Engineer: The target is DNA-directed RNA polymerase subunit Rpo5: MTKKFNVLEHELVPDHILLTEEETQEVLKKYGITRGQLPKIKASDVVVKQIGAKPGDVIKIIRKSLTAGRAVAYRLVIE

The starting antibody Fv, numbered sequentially along each chain, is: VH: QVQLVQSGGGLVKPGGSLRLSCAASGFTLTYGKMSWIRQAPGKGLEWVSDIETSSDATEYADFVKGRLTISRDNVKNSMYLHMNSLRVEDTAVYYCARDDGIFDVWGQGTLVTVSA VL: EIVMTQSPGTLSLSPGETATLSCRASQMIFDGSLAWYQQRRGQAPRLLIYGASNRATDTPDRFRGSGSGTDFILTISRLEPEDFAVYYCQYGFVVPSTFGQGTKLEIK

Folding the sequences together gives this model.
Amino acid sequence: MTKKFNVLEHELVPDHILLTEEETQEVLKKYGITRGQLPKIKASDVVVKQIGAKPGDVIKIIRKSLTAGRAVAYRLVIE
Amino acid sequence: QVQLVQSGGGLVKPGGSLRLSCAASGFTLTYGKMSWIRQAPGKGLEWVSDIETSSDATEYADFVKGRLTISRDNVKNSMYLHMNSLRVEDTAVYYCARDDGIFDVWGQGTLVTVSA
Amino acid sequence: EIVMTQSPGTLSLSPGETATLSCRASQMIFDGSLAWYQQRRGQAPRLLIYGASNRATDTPDRFRGSGSGTDFILTISRLEPEDFAVYYCQYGFVVPSTFGQGTKLEIK
Repeated sequence: MTKKFNVLEHELVPDHILLTEEETQEVLKKYGITRGQLPKIKASDVVVKQIGAKPGDVIKIIRKSLTAGRAVAYRLVIE
Repeated sequence: QVQLVQSGGGLVKPGGSLRLSCAASGFTLTYGKMSWIRQAPGKGLEWVSDIETSSDATEYADFVKGRLTISRDNVKNSMYLHMNSLRVEDTAVYYCARDDGIFDVWGQGTLVTVSA
Repeated sequence: EIVMTQSPGTLSLSPGETATLSCRASQMIFDGSLAWYQQRRGQAPRLLIYGASNRATDTPDRFRGSGSGTDFILTISRLEPEDFAVYYCQYGFVVPSTFGQGTKLEIK
């Protein structure tokens, strides 16, 4: 199959937003935490690759929750 | 209708092994995070482990280090907790939950009893 | 690790009264990841409040979350018989995810 699949447009995929280093530092400083304390996502993830995130980057994930409306989470990209 | 249905569990001797299952319906596990939370009899809730279900990134509480393994199966839309080297203090009800930093969907719980 | 400390351990009240449950974090936390759960006897926990103050689906409006920083409050007005249960706060923004030890709300 030669056609590139755009996983970001798949109906079940939450929004994944790659943070800049400045945005990352703002999040970490605001909440008094280190990168290592964030939940992890692997660089091999299709969405992580699609948005160009690399190990050490932080991504913001936005998902609709039937119970809680809209959920926001952060992930540290790892190997 | 969104739900998590658990199975597995039971009575096992110390040093033994069990596999807990958590099947999702009404949503797909992919591109999310799932957790196991336990509750010893008469005690509070204690987070055990989670898995990021698109890349299989895993996290474990320190008290289970090396003894428990979380996994998932996309075909069965299920998550598992593989428990080894069980101890009496692992006796608890184990819940699976959908995890967005908060636990918005919970399974019904599965009792694990570790007794000689 | 961020430690969540709840108080009181047990709160004895009558239906119709107002309950005030406290949750304190060991450091400043992100309010958007502070949650409260209700667990009735013999049941799984259920989400009541997320983001410190937002009611989850089907949470009655007599449940109100408030607070910020390190100090968070769950207020339950006009207590109903079904409200007598155990309540947990939880913070899941970081690893490990942590729960408070719980507050048991029991009938006087």

Analyst: All structures and outcomes here come from computational predictions of the interface, not from measurements.

Engineer: VH S55 hydrogen-bonds to the target's K42 backbone and rests against K42 and D45. What does S55T do?

Analyst: It is expected to reduce affinity, so the starting design remains the running best. The mutant has no reliable predicted placement, perhaps because threonine's extra methyl crowds a tight spot.

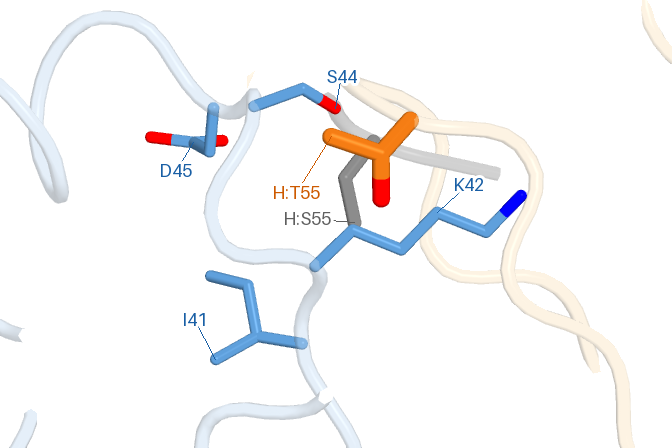
VH S55T near target I41, K42, S44 and D45, with the old side chain gray, the new one orange and target residues blue. Throughout, dashed lines are the polar contacts of just the one model drawn; the text follows the consensus of the predictions, so the two can differ.

Engineer: What about VH D100E with VL F93M? D100 forms a salt bridge with target R63 and touches A71, while F93 lies against target Y31, I33 and Y74.

Analyst: This mutant outperforms in silico and becomes the running best. E100 leans on R63, M93 keeps the ring's partners, and VL F30 gains contact with target Y74. Flexible methionine may fit this hydrophobic patch better, but either edit could be responsible.

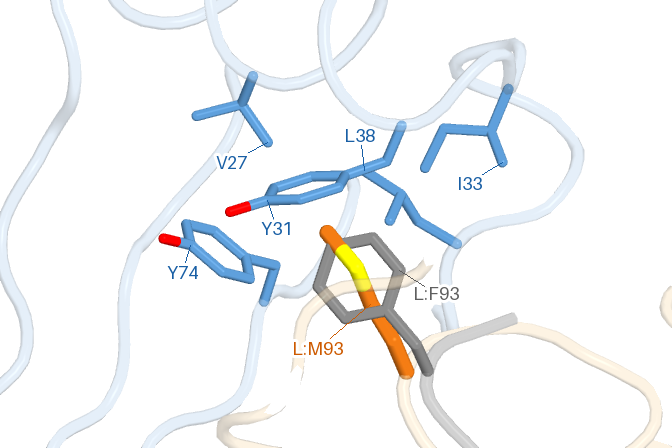
VL F93M among target V27, Y31, I33, L38 and Y74.

Engineer: On that background, how does VL F30I/V94L fare? F30 contacts target Y31, V72 and Y74, and V94 contacts target I33 and Q37.

Analyst: It is far less likely to bind, by the model, and is dropped. No dependable bound arrangement emerges. Isoleucine may be a poor substitute for a flat ring beside tyrosines, or leucine may overfill valine's space.

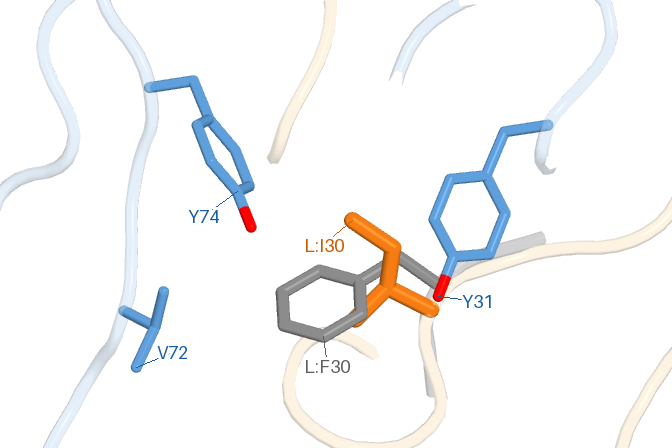
VL F30I beside target Y31, V72 and Y74.

Engineer: And VH T30S, where threonine makes no consistent target contact?

Analyst: Predicted affinity is about unchanged, so T30 stays. Serine doesn't engage the target either, which suggests the methyl matters little.

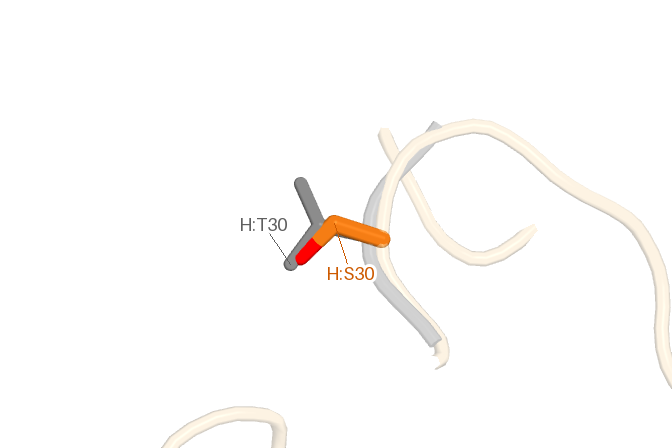
VH T30S, with no target residue close enough to draw.

Engineer: Next is VH T28V with VL D31E. T28 touches target L12, and D31 has no regular partner on the target.

Analyst: The pair is expected to enhance affinity, and both edits carry forward. V28 still touches L12, and E31 remains unengaged. Replacing a hydroxyl with a methyl plausibly suits the leucine, though neither edit is tested alone.

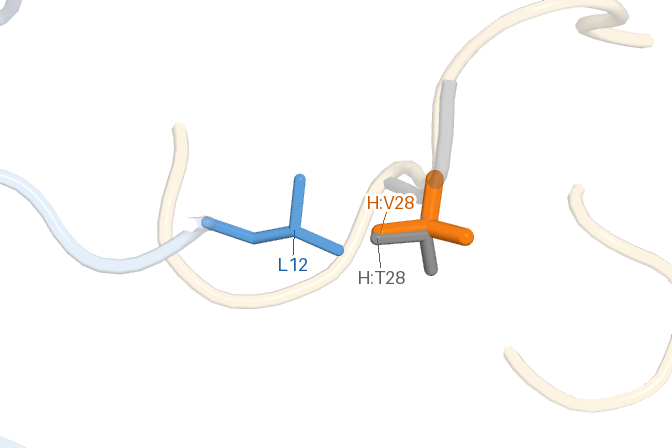
VH T28V beside target L12.

Engineer: What of VH E100Q with VL V95P? In the running best, E100 forms a salt bridge with target R63 and touches A71. V95 shares a backbone-to-backbone hydrogen bond with target Q37 and sits against P39.

Analyst: The mutant underperforms badly in silico and is set aside. Its placement is uncertain, but chemistry suggests possible causes: glutamine lacks the charge that pairs with arginine, and proline has no backbone NH to donate.

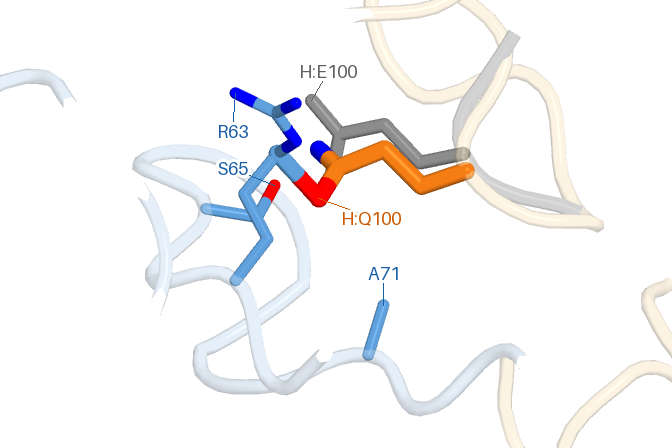
VH E100Q near target R63, S65 and A71.

Engineer: Consider VH Y31S with VL I29Y. VH Y31 nestles against target V7, V13 and V47 and has a backbone hydrogen bond to R63. VL I29 only grazes the target's own Y31.

Analyst: These edits are expected to hurt greatly, and neither is kept. VH S31 retains the bond but loses the valines, while VL Y29 still only grazes. VL Q27, F30 and M93 lose contact with target Y31, Y74 and I33 respectively, although F30 picks up target K30. Both uncovering the valines and disturbing the VL loops probably cost something.

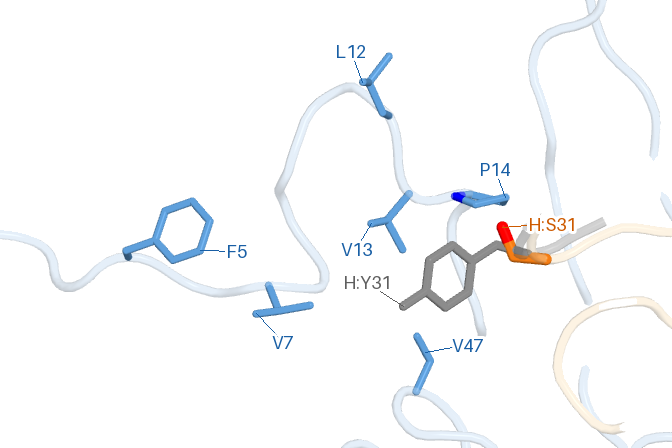
VH Y31S among target F5, V7, L12, V13, P14 and V47.

Engineer: How about VH S54K with VL S33T? S54 hydrogen-bonds to target D45, and S33 brushes target V72.

Analyst: By the model, binding becomes much less likely, so the running best stands. There is no trustworthy bound structure. Lysine might seem a match for aspartate, but it may be too long to replace serine's short-range bond. S33T could also contribute.

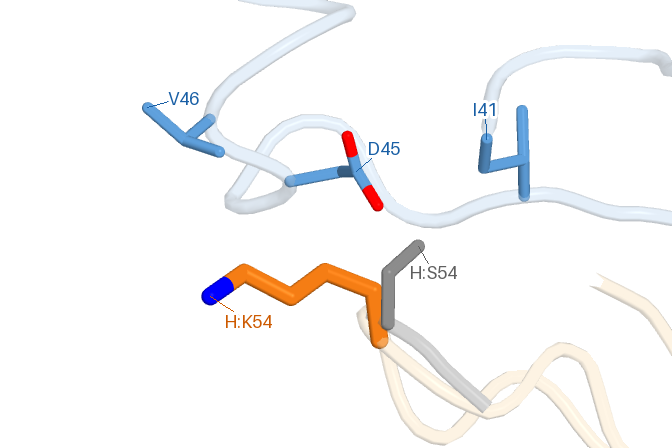
VH S54K near target I41, D45 and V46.

Engineer: VH I102 just reaches target A68. What happens with I102V?

Analyst: It underperforms in silico, and isoleucine stays. Valine has no lasting target contact. VH E52 trades its proximity to target D45 for a salt bridge with R75, but VH K33 goes from packing against that arginine to an unfavorable meeting of positive charges. The lost packing and new repulsion may outweigh the gain.

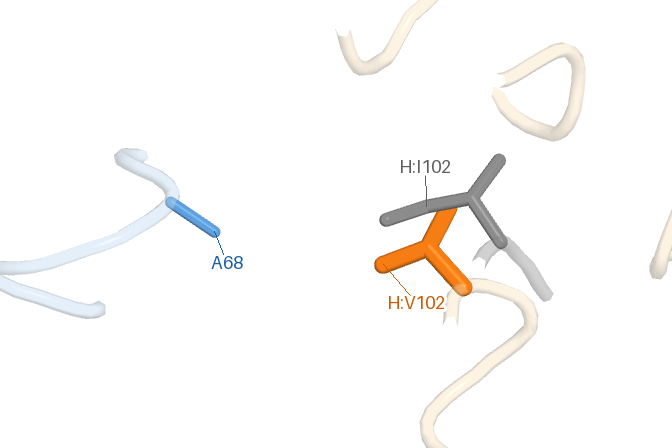
VH I102V beside target A68.

Engineer: And VL I29L/V95P? I29 skims target Y31, while V95 has its backbone bond to target Q37 and its contact with P39.

Analyst: This is expected to reduce affinity sharply and is discarded. L29 makes no consistent contact, and P95 keeps P39 but loses the bond. VL Q27, VL F30 and VH D104 lose contacts with target Y31, V72 and T67 respectively. F30 gains target K30, and VH R98 nears the like-charged target R63. Both mutants containing V95P fare poorly, which casts suspicion on proline without isolating it.

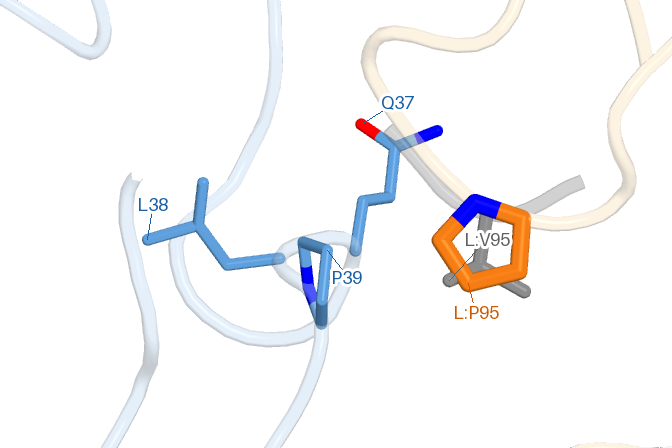
VL V95P beside target Q37, L38 and P39.

Engineer: VL Q27 hydrogen-bonds to the backbone of target Y31 and G32. What does Q27F do?

Analyst: It is expected to hurt substantially, so glutamine remains. The ring makes only glancing contact with target Y31. The likely cause is that a phenyl group cannot replace the amide's hydrogen bonds.

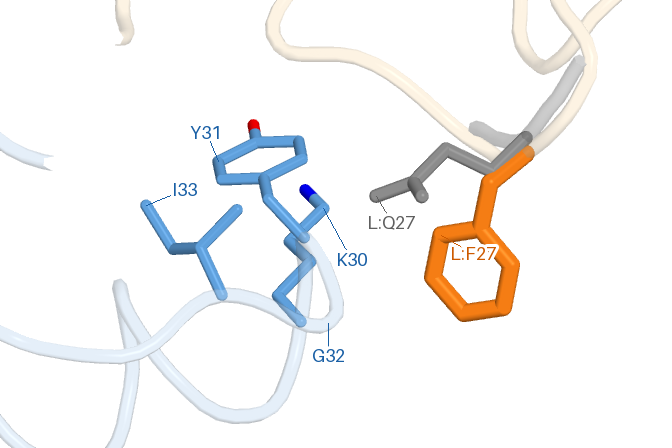
VL Q27F near target K30, Y31, G32 and I33.

Engineer: What about VH D56S with VL V95I? D56 lightly touches target K42, and V95 holds target Q37 and P39 as before.

Analyst: The mutant performs about equally in silico and isn't adopted. S56 still brushes K42, and I95 keeps both the backbone bond and the P39 contact. Position 95 apparently accepts a slightly larger side chain if that bond survives.

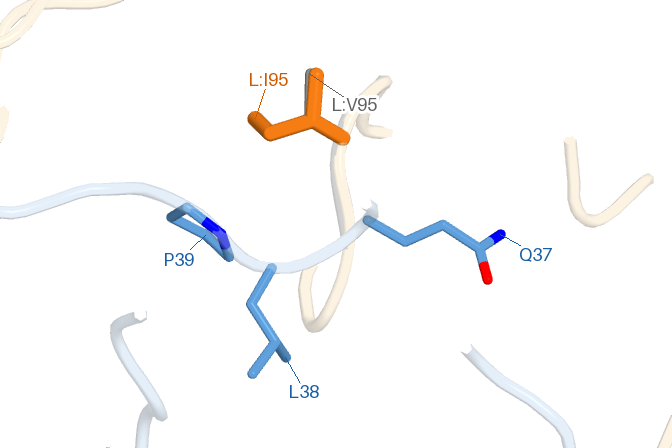
VL V95I beside target Q37, L38 and P39.

Engineer: Back at VL Q27, with its bonds to the target's Y31 and G32 backbone, how does Q27H fare?

Analyst: The model makes it less likely to bind, and Q27 is retained. Histidine finds no stable partner on the target. Although polar, it probably lacks glutamine's reach and geometry.

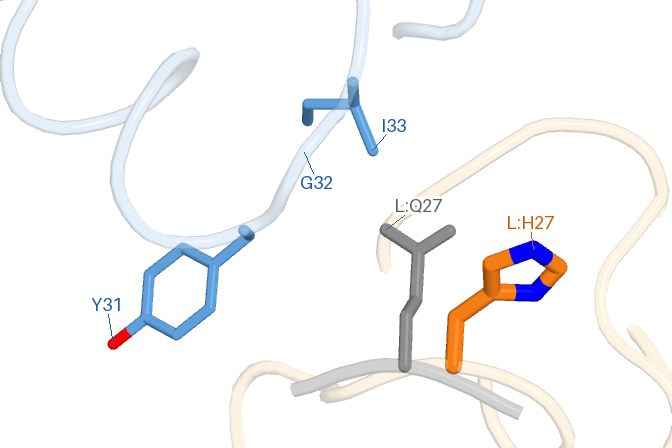
VL Q27H near target Y31, G32 and I33.

Engineer: And VL I29A alone, where isoleucine has only marginal contact with target Y31?

Analyst: That edit is expected to help, and it joins the running best. A29 still only skims the tyrosine, but neighboring VL M28 now settles against it. A smaller side chain may let the loop sit closer.

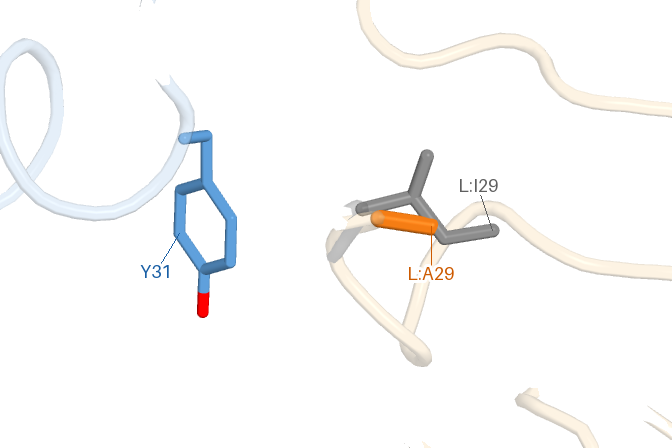
VL I29A beside target Y31.

Engineer: What does VH S55G do, given serine's bond to the target's K42 backbone and its contacts with K42 and D45?

Analyst: Expected affinity hardly moves, and serine stays. Glycine loses the bond and merely grazes D45, while target R75 gains a salt bridge with VH E52 and a like-charged neighbor in VH K33. Set beside S55T, this suggests small size matters more than the bond, though the new bridge may compensate.

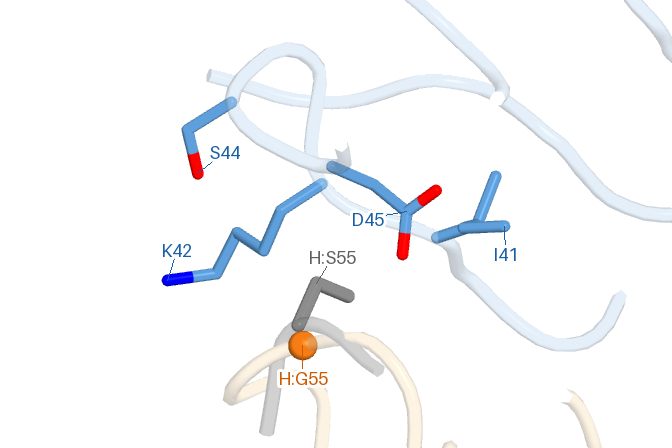
VH S55G near target I41, K42, S44 and D45.

Engineer: How about VH S55D with VL F30P? S55 has those same contacts, and F30 lies against target Y31, V72 and Y74.

Analyst: In silico it underperforms by a wide margin and isn't kept. No convincing placement is found. Aspartate may crowd the site and repel target D45, while proline removes an aromatic ring and may distort the loop. Their effects can't be separated.

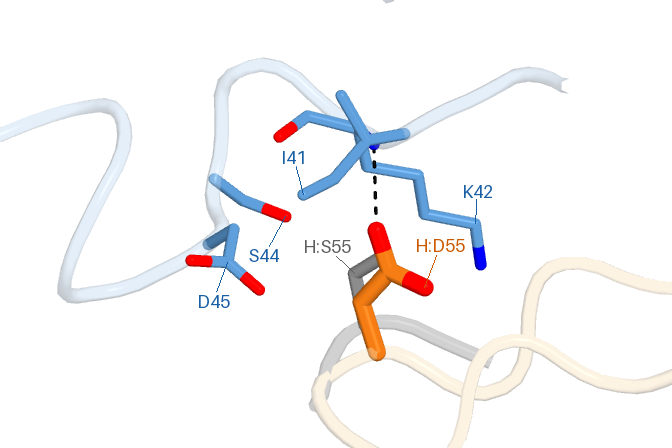
VH S55D near target I41, K42, S44 and D45.

Engineer: Which design is best overall?

Analyst: The one carrying VH T28V/D100E and VL I29A/D31E/F93M, which by the model is far more likely to bind than the start: VH: QVQLVQSGGGLVKPGGSLRLSCAASGFVLTYGKMSWIRQAPGKGLEWVSDIETSSDATEYADFVKGRLTISRDNVKNSMYLHMNSLRVEDTAVYYCARDEGIFDVWGQGTLVTVSA VL: EIVMTQSPGTLSLSPGETATLSCRASQMAFEGSLAWYQQRRGQAPRLLIYGASNRATDTPDRFRGSGSGTDFILTISRLEPEDFAVYYCQYGMVVPSTFGQGTKLEIK

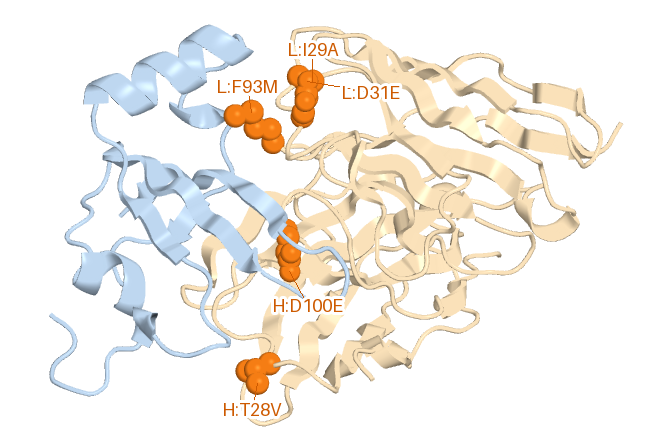
The final complex, with the target pale blue, the binder pale orange and side chains that differ from the start as orange spheres.

Engineer: So what does this target want from a binder?

Analyst: The predictions favor covering its hydrophobic patches. VH V28 and the aromatic VH Y31 meet target L12 and the nearby valines, while VL M28, F30, M93 and V94 gather around target Y31, I33 and Y74, apparently helped by a small residue at VL 29.

They also favor well-placed polar groups: glutamine at VL 27 for the target backbone, valine or isoleucine at VL 95 with its backbone bond to target Q37, and small residues at VH 54 and 55 beside target D45. Acidic VH E100 and the untested VH E59 pair with target R63 and K40.

They disfavor phenylalanine or histidine at VL 27, enlarging VH 55 and shortening VH I102. On the less certain evidence of paired edits, they also argue against proline at VL 95, lysine at VH 54, neutralizing VH E100, and removing the aromatic rings of VH Y31 or VL F30.